Target: DUF7253 domain-containing protein, MARFYGIVGFGNTVEVRPGVMEDVIVEKPYYGDVLRPARSFEQGEKVISDVTASNRISVVADDYANENVFAIRFVEWKGVLWSVSNVEEQRPRLIFRLGEVYNGPRAPAPDSGDE

Starting binder: SSAKEEKKARRSLLKEFRAKAEKLGLELEEYPEPKTLEAMYAFLYYLLDYIYYGPYEGEYNYKPSGLPYDKIGELLEEMLEKVRKEMEKQKKKQ

The predicted pose of the binder on its target:
Amino acid sequence: MARFYGIVGFGNTVEVRPGVMEDVIVEKPYYGDVLRPARSFEQGEKVISDVTASNRISVVADDYANENVFAIRFVEWKGVLWSVSNVEEQRPRLIFRLGEVYNGPRAPAPDSGDE
Amino acid sequence: SSAKEEKKARRSLLKEFRAKAEKLGLELEEYPEPKTLEAMYAFLYYLLDYIYYGPYEGEYNYKPSGLPYDKIGELLEEMLEKVRKEMEKQKKKQ
């Protein structure tokens, strides 16, 4: 339950042919932990009809993730792709705050889309 | 296809890792099984970080005391290298 595994999507502009640039999504798997929701001094009395999801996801970053933090588009969690509203670096971890549902492009399936 | 070869190699490496980890008392059942060699690499890399630096503040999980963490670290480094080599081998077949 508190363990995390999911796909992180990175969007980068690459030259696919001489002079031709495309925004390409790279998807990579990460393990980590689901962190407690942020606590505040107001939680003891707060009544919220629509609590915004503020779950934080901690992953152990590899070199690719550390070099491409600025390119992160989404994190997969509970079968949903979530945009990332904030990324905090606490080496060797990256901590994502999840935002809205991500509806943008995905990486192509490997080999033939046989997934 | 190459996907079937990757799955076979991954399952073999996972079997080896689980057998060796069990002998050291490391419990792995709470973790989702990695579905690719890349995911297996991420799994082992996460475990290595966790044994050295975990748990972090705000985590629900704990790290059991009394395990031979120096030997677990050696196992994880060994398995990371084996998985890395297998990933390189699979890329050469592309």

No measured affinities support anything below: the structures and the binding outcomes alike are computed predictions.

## Candidate 1: Glu30Asp

This candidate carries one substitution, Glu30Asp, in a binder loop. It makes predicted binding no different, so the starting design remains the incumbent. Glu30 rests against the target's Arg3 and forms a salt bridge with it. Asp30 keeps the negative charge but hardly reaches Arg3, probably because its side chain is shorter. In this model, that contact seems to contribute little on its own.

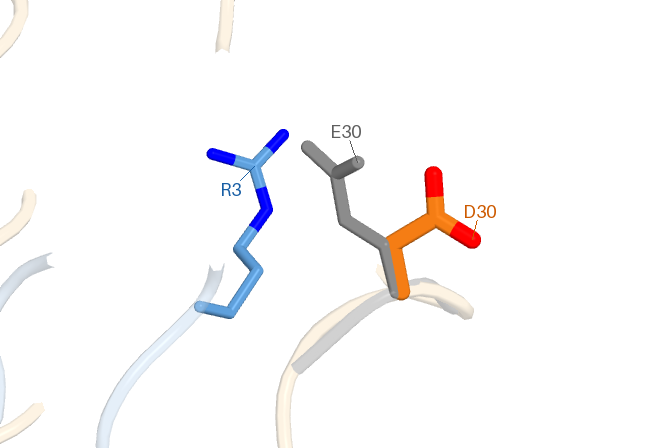
Close-up of Glu30Asp beside target Arg3, with the old side chain in gray, the new one in orange and the target in blue. In every panel, a dashed line is a polar contact in that particular model; the text goes by what most predictions agree on, which may be fewer bonds.

## Candidate 2: Ala39Val

The substitution here is Ala39Val, on the binder's second helix. The affinity of this variant, set against the incumbent, is predicted to come out far behind, and the incumbent stays. Ala39 sits snugly against target residues Tyr5 and Pro29. The valine version has no pose reliable enough to read contacts from. A likely reason is size: the bulkier side chain may not fit where alanine does.

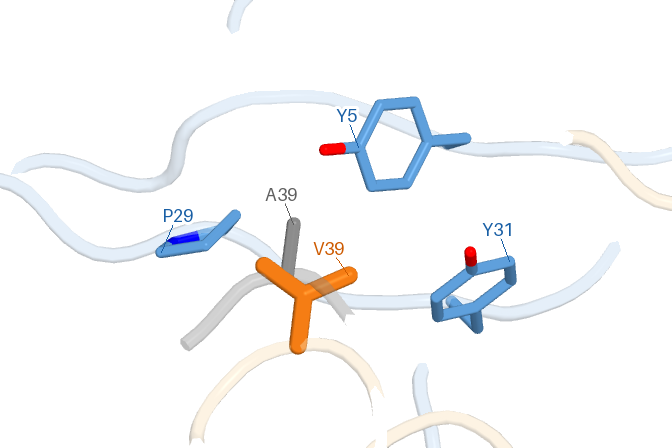
Close-up of Ala39Val near target residues Tyr5, Pro29 and Tyr31.

## Candidate 3: Ala42Phe

This candidate tests Ala42Phe, one helical turn further along the same helix. With the substitution applied, binding to the target is presumably much reduced, and the incumbent is kept. Ala42 only grazes the target's Pro29, Tyr30 and Tyr31. Phenylalanine is far larger, and the model cannot place the variant with confidence. The space beside Ala42 is perhaps too tight for an aromatic ring.

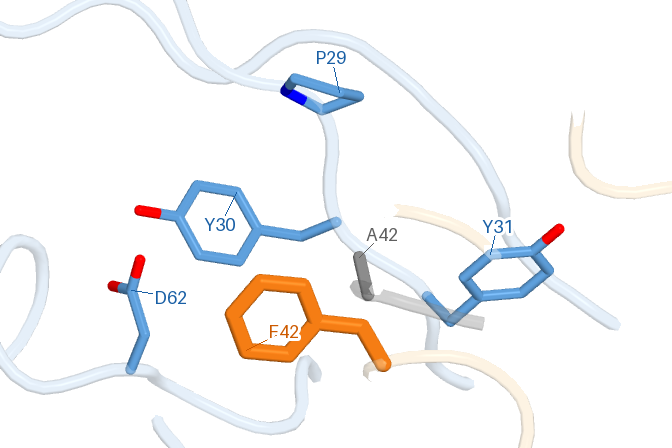
Close-up of Ala42Phe near target residues Pro29, Tyr30, Tyr31 and Asp62.

## Candidate 4: Phe43Asn

Next comes Phe43Asn, again on the second helix. Computed for this substitution: far weaker binding to the target. The incumbent is unchanged. Phe43 lies against the target's Tyr31, one aromatic residue beside another. Asparagine is smaller and polar, so it probably cannot replace that nonpolar surface. Its own contacts remain unknown, since the predicted pose is not dependable.

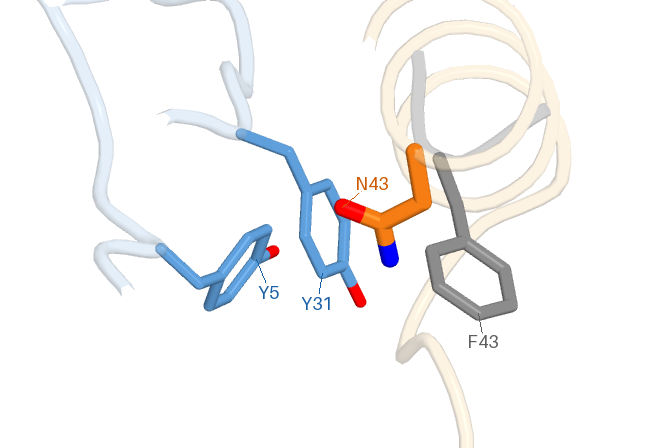
Close-up of Phe43Asn, laid onto the earlier design's pose, near target residues Tyr5 and Tyr31.

## Candidate 5: Asp49Thr with Glu77Lys

Two substitutions arrive together: Asp49Thr on the second helix and Glu77Lys on the third. The pair makes predicted binding stronger, and this candidate becomes the new incumbent. Asp49 touches the target's Val60 and forms a salt bridge with Arg93; Thr49 keeps only the Val60 contact. Residue 77 has no steady target contact before or after. The pose shifts, and contacts made by Tyr31, Gly58 and Tyr60 are lost. The listed contacts therefore do not explain the gain, nor can it be assigned to either substitution.

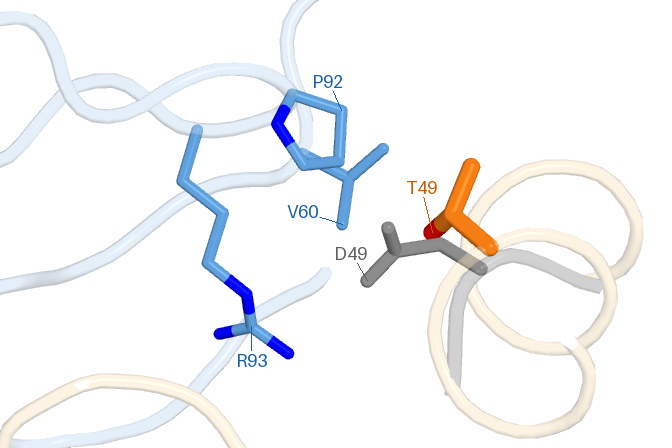
Close-up of Asp49Thr near target residues Val60, Pro92 and Arg93.

## Candidate 6: Gln90Ile

The substitution is Gln90Ile, on the binder's third helix. The affinity of this variant, set against the incumbent, is predicted to come out even, so the incumbent stays. Neither glutamine nor isoleucine makes a steady contact with the target. The pose shifts somewhat, but a position this remote probably has little direct influence on binding.

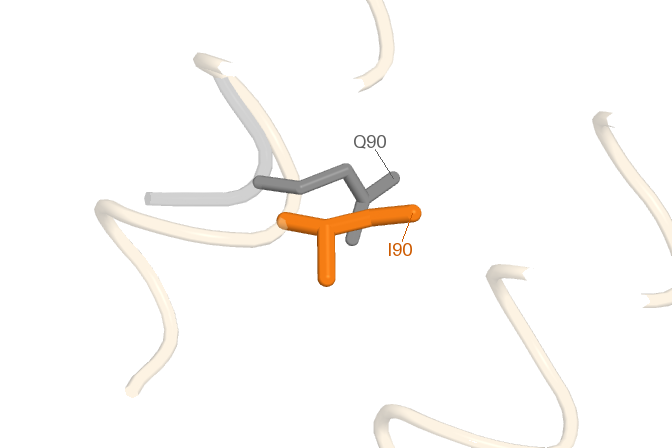
Close-up of Gln90Ile, where no target residue is close enough to be drawn.

## Candidate 7: Arg10His with Tyr45Lys

This candidate combines Arg10His on the first helix with Tyr45Lys on the second. With both applied, binding to the target is presumably enhanced, and the pair is carried forward in a new incumbent. Arg10 only brushes the target's Asp114, and His10 has no steady contact. Tyr45 packs against Val60, while Lys45 lies loosely near Val60, Ala61 and Asp62. Lysine's positive charge may suit the neighborhood of the negative Asp62. Elsewhere, Tyr31 regains its hydrogen bond to Arg3, Gly58 regains its backbone pairing with Arg36, and Glu59 reaches Leu35. The two substitutions are not tested separately.

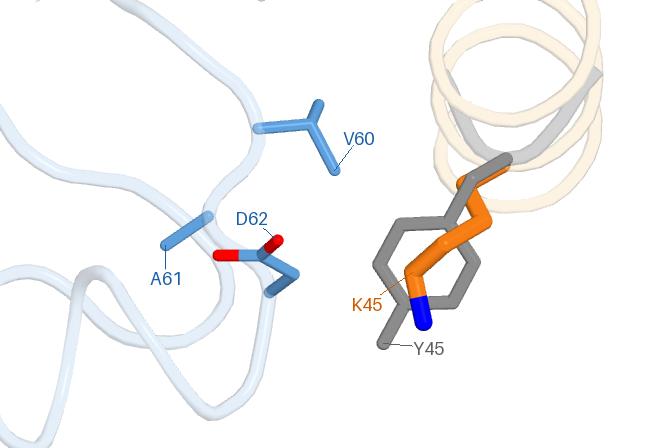
Close-up of Tyr45Lys near target residues Val60, Ala61 and Asp62.

## Candidate 8: Tyr46Thr with Glu59His

Here Tyr46Thr, on the second helix, is paired with Glu59His, in a loop. Computed for the pair: weaker binding to the target. The incumbent holds. Tyr46 hydrogen-bonds to the target's Arg3 and Asp33 and covers Tyr31, Gly32, Asp33 and Val60. Thr46 keeps only Tyr31 and Val60, plausibly because it is much smaller. His59 exchanges glutamate's salt bridge with Arg93 for a hydrogen bond, and still bonds to Ser58. Tyr50 gains contact with Arg93, but Gly54, Gly58 and Asn61 lose contacts. The relative cost of each substitution is unresolved.

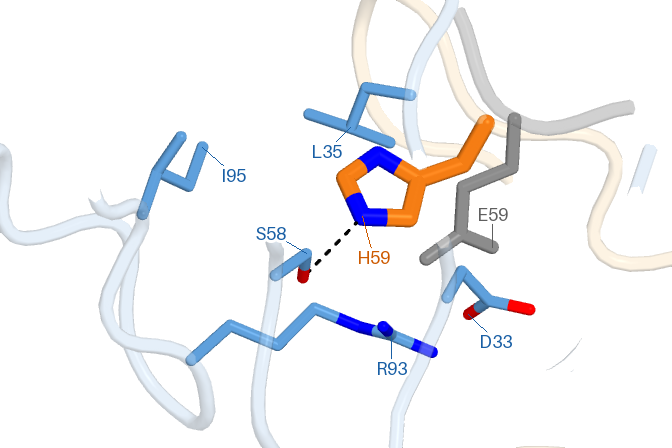
Close-up of Glu59His near target residues Asp33, Leu35, Ser58, Arg93 and Ile95.

## Candidate 9: Glu38Ile with Tyr53Met

Both substitutions, Glu38Ile and Tyr53Met, fall on the second helix. Together they make predicted binding much weaker, and the incumbent is retained. Glu38 forms a salt bridge with the target's Lys28 and rests on Pro29, while Tyr53 covers Pro92. Isoleucine has no charge to offer Lys28, which may be part of the problem. With no trustworthy pose for the variant, the new contacts cannot be read and the blame cannot be divided.

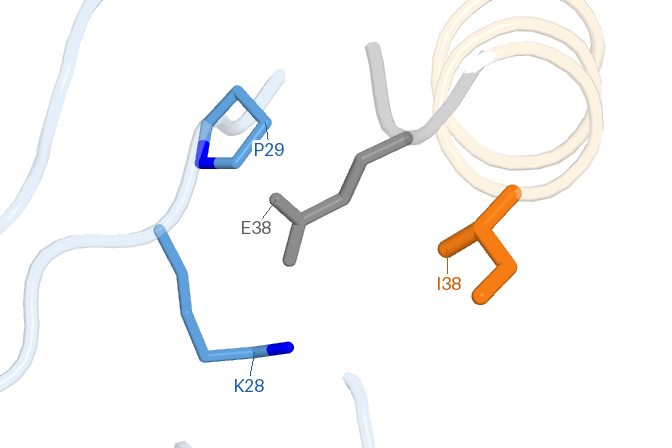
Close-up of Glu38Ile, laid onto the earlier design's pose, near target residues Lys28 and Pro29.

## Candidate 10: Ala39Leu with Asn61Glu

This candidate joins Ala39Leu on the second helix to Asn61Glu in a loop. The affinity of the variant, set against the incumbent, is predicted to come out far behind, so nothing is carried forward. Ala39 fits against the target's Tyr5 and Pro29; Asn61 touches Arg3 and hydrogen-bonds to Asp33. Leucine, like the valine tried earlier, is larger than alanine, and crowding is again a reasonable suspicion. The new glutamate could also contribute, and the uncertain pose does not settle the matter.

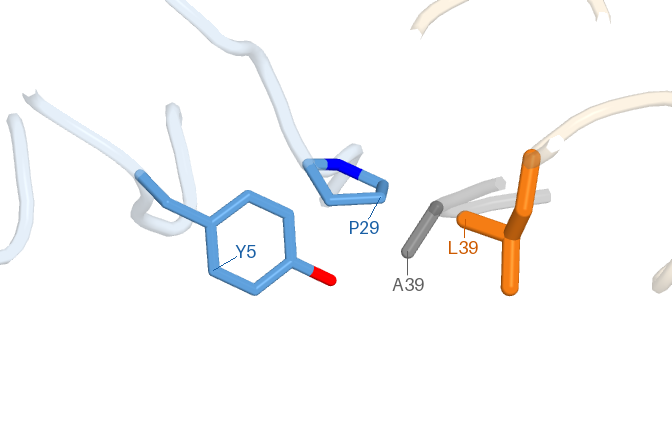
Close-up of Ala39Leu near target residues Tyr5 and Pro29.

## Candidate 11: Glu38Asn with Gly58Met

Glu38Asn, on the second helix, comes with Gly58Met, in a loop. With both applied, binding to the target is presumably greatly reduced, and the incumbent remains. Asn38 still lies on the target's Pro29 but, being uncharged, cannot keep the salt bridge with Lys28. Met58 loses the backbone pairing that Gly58 makes with Arg36. Tyr56 gains a hydrogen bond to Gln90 and Glu57 a contact with Met1, yet Tyr31 loses its bond to Arg3 and Glu59 moves off Asp33. The separate effects are not isolated.

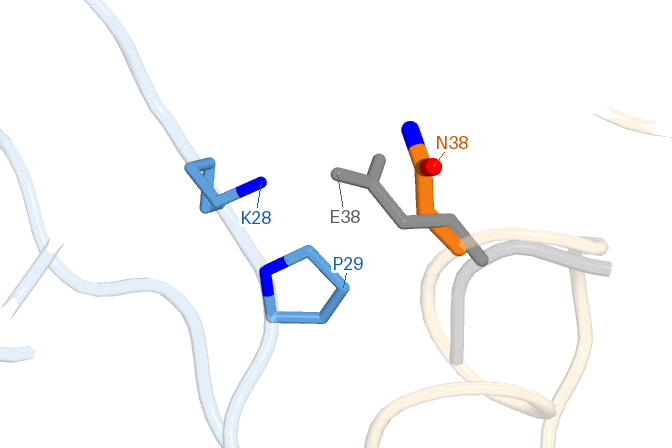
Close-up of Glu38Asn near target residues Lys28 and Pro29.

## Candidate 12: Gly58Asp

Now Gly58Asp is tried alone. Computed for this substitution: weaker binding to the target. The incumbent stands. Asp58 has no steady target contact, so the backbone pairing with the target's Arg36 disappears. Tyr31 also loses its hydrogen bond to Arg3, and Glu59 leaves Asp33, although that separates two negative charges. Glycine has no side chain, and adding one may disturb the close backbone approach; the methionine result is compatible with this.

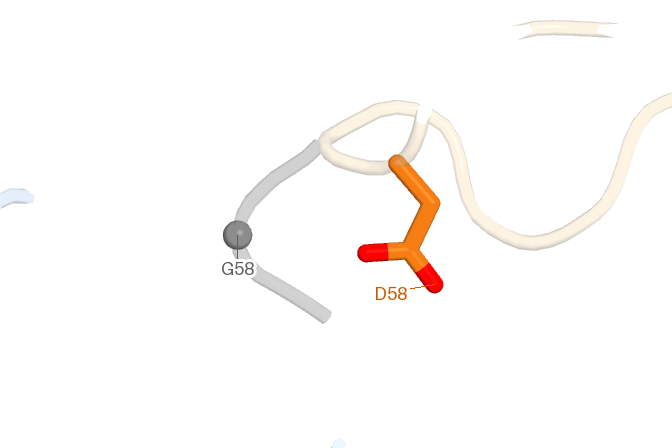
Close-up of Gly58Asp, with the old binder laid onto the new pose and no target residue close enough to be drawn.

## Candidate 13: Glu38Pro

The single substitution is Glu38Pro, on the second helix. It makes predicted binding weaker, leaving the incumbent in place. Pro38 still touches the target's Pro29, but the salt bridge with Lys28 is gone, as expected for a side chain without charge. Pro32 gains contact with Tyr31, while Gly58 loses its backbone pairing with Arg36. The lost charge pair is a plausible contributor to the deficit.

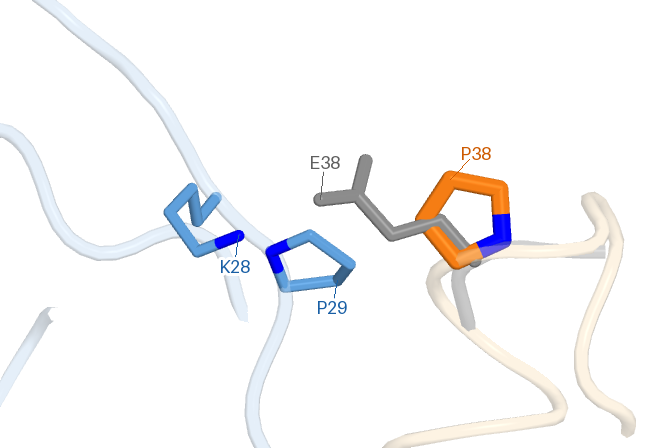
Close-up of Glu38Pro near target residues Lys28 and Pro29.

## Candidate 14: Glu30Gly with Glu38Asp

This candidate pairs Glu30Gly in a loop with Glu38Asp on the second helix. The affinity of the variant, set against the incumbent, is predicted to come out behind, and neither substitution is kept. Gly30 cannot form glutamate's salt bridge with the target's Arg3. Asp38 stays on Pro29 and keeps its negative charge, but loses the salt bridge with Lys28, perhaps because it is shorter. Tyr56 gains a hydrogen bond to Gln90; Tyr46 loses its bond to Arg3, and Gly58 its pairing with Arg36. The shares of the two substitutions remain unknown.

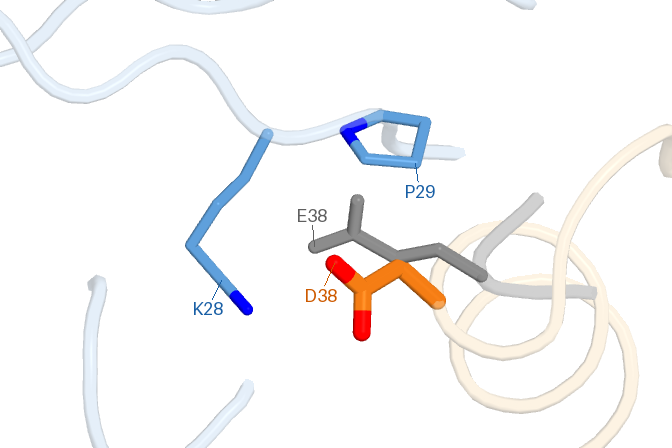
Close-up of Glu38Asp near target residues Lys28 and Pro29.

## Candidate 15: Glu30His with Tyr60Ile

Two loop substitutions are combined, Glu30His and Tyr60Ile. With both applied, binding to the target is presumably reduced, and the incumbent continues. His30 scarcely meets the target's Arg3 and lacks glutamate's negative charge. Tyr60 lies against Arg36 and Pro37, whereas Ile60 has no steady contact, possibly because it lacks the broad aromatic ring. Tyr31 and Tyr46 lose their hydrogen bonds to Arg3, and Gly58 its pairing with Arg36. Neither substitution can be singled out.

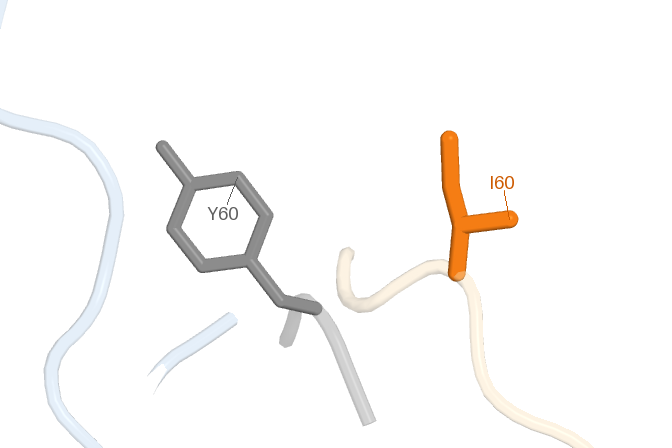
Close-up of Tyr60Ile, with the old binder laid onto the new pose and no target residue close enough to be drawn.

## Candidate 16: Tyr56Pro

The substitution is Tyr56Pro, in a binder loop. Computed for it: tighter binding to the target. This candidate becomes the incumbent. Tyr56 touches the target's Leu35, Gln90, Arg93 and Ile95; Pro56 instead meets Met1, Asp33, Leu35, Ser58 and Arg93. Perhaps the compact proline lets the loop settle differently. The backbones of Pro55 and Glu57 gain hydrogen bonds to Arg93 and Gln90, and Lys45 now packs on Val60. Gly58's backbone pairing with Arg36 is lost, as is Glu59's contact with Asp33.

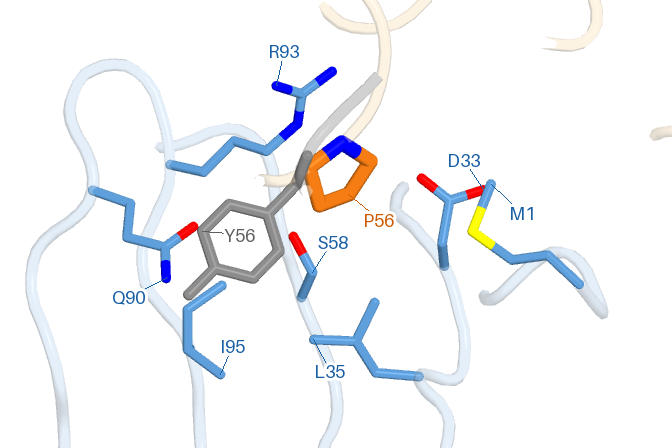
Close-up of Tyr56Pro near target residues Met1, Asp33, Leu35, Ser58, Gln90, Arg93 and Ile95.

## The overall best

The last incumbent is the best design overall, carrying Arg10His, Tyr45Lys, Asp49Thr, Tyr56Pro and Glu77Lys. Its binding is predicted to be far stronger than that of the starting design, with a confident modelled interface.

Final binder: SSAKEEKKAHRSLLKEFRAKAEKLGLELEEYPEPKTLEAMYAFLKYLLTYIYYGPPEGEYNYKPSGLPYDKIGELLKEMLEKVRKEMEKQKKKQ

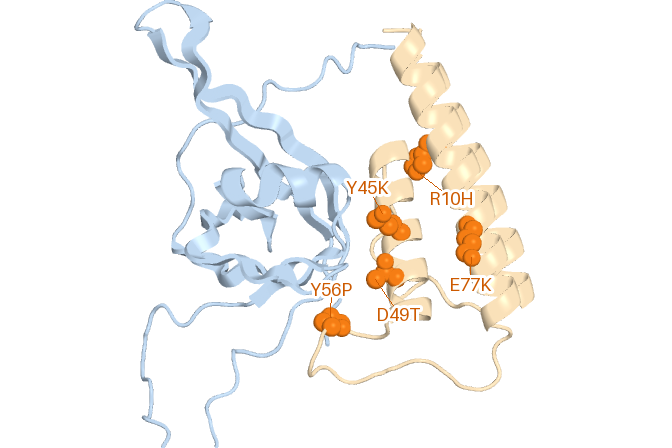
The whole final complex, with the target in pale blue, the binder in pale orange and the side chains that differ from the start as orange spheres.

## What this target wants from a binder

The predictions favor a second helix that presents small, aromatic and charged residues at distinct positions. Position 39 should stay small against the target's Tyr5 and Pro29: valine alone fares far worse, and leucine does too, though in a pair. Position 42 also favors alanine over phenylalanine. Position 43 favors an aromatic residue beside Tyr31, and asparagine is one to avoid.

At position 38, glutamate suits Lys28. Proline alone is worse, and isoleucine, asparagine and aspartate all fall behind in pairs. Tyrosine at 46 looks valuable for its bonds to Arg3 and Asp33, but its only replacement came with another substitution. Threonine at 49 and lysine at 45 belong to favorable pairs, so their individual credit is open. Losing Asp49's salt bridge did not prevent a gain, so not every charge pair deserves protection.

In the loops, glycine at 58 is favored near Arg36, and side chains there are best avoided. Proline at 56 has the clearest support, since it improves the prediction alone. Position 30 tolerates aspartate; glycine and histidine were tried only in weaker pairs. The roles of Tyr53, Glu59, Tyr60 and Asn61 also remain uncertain, because each was changed only alongside another residue.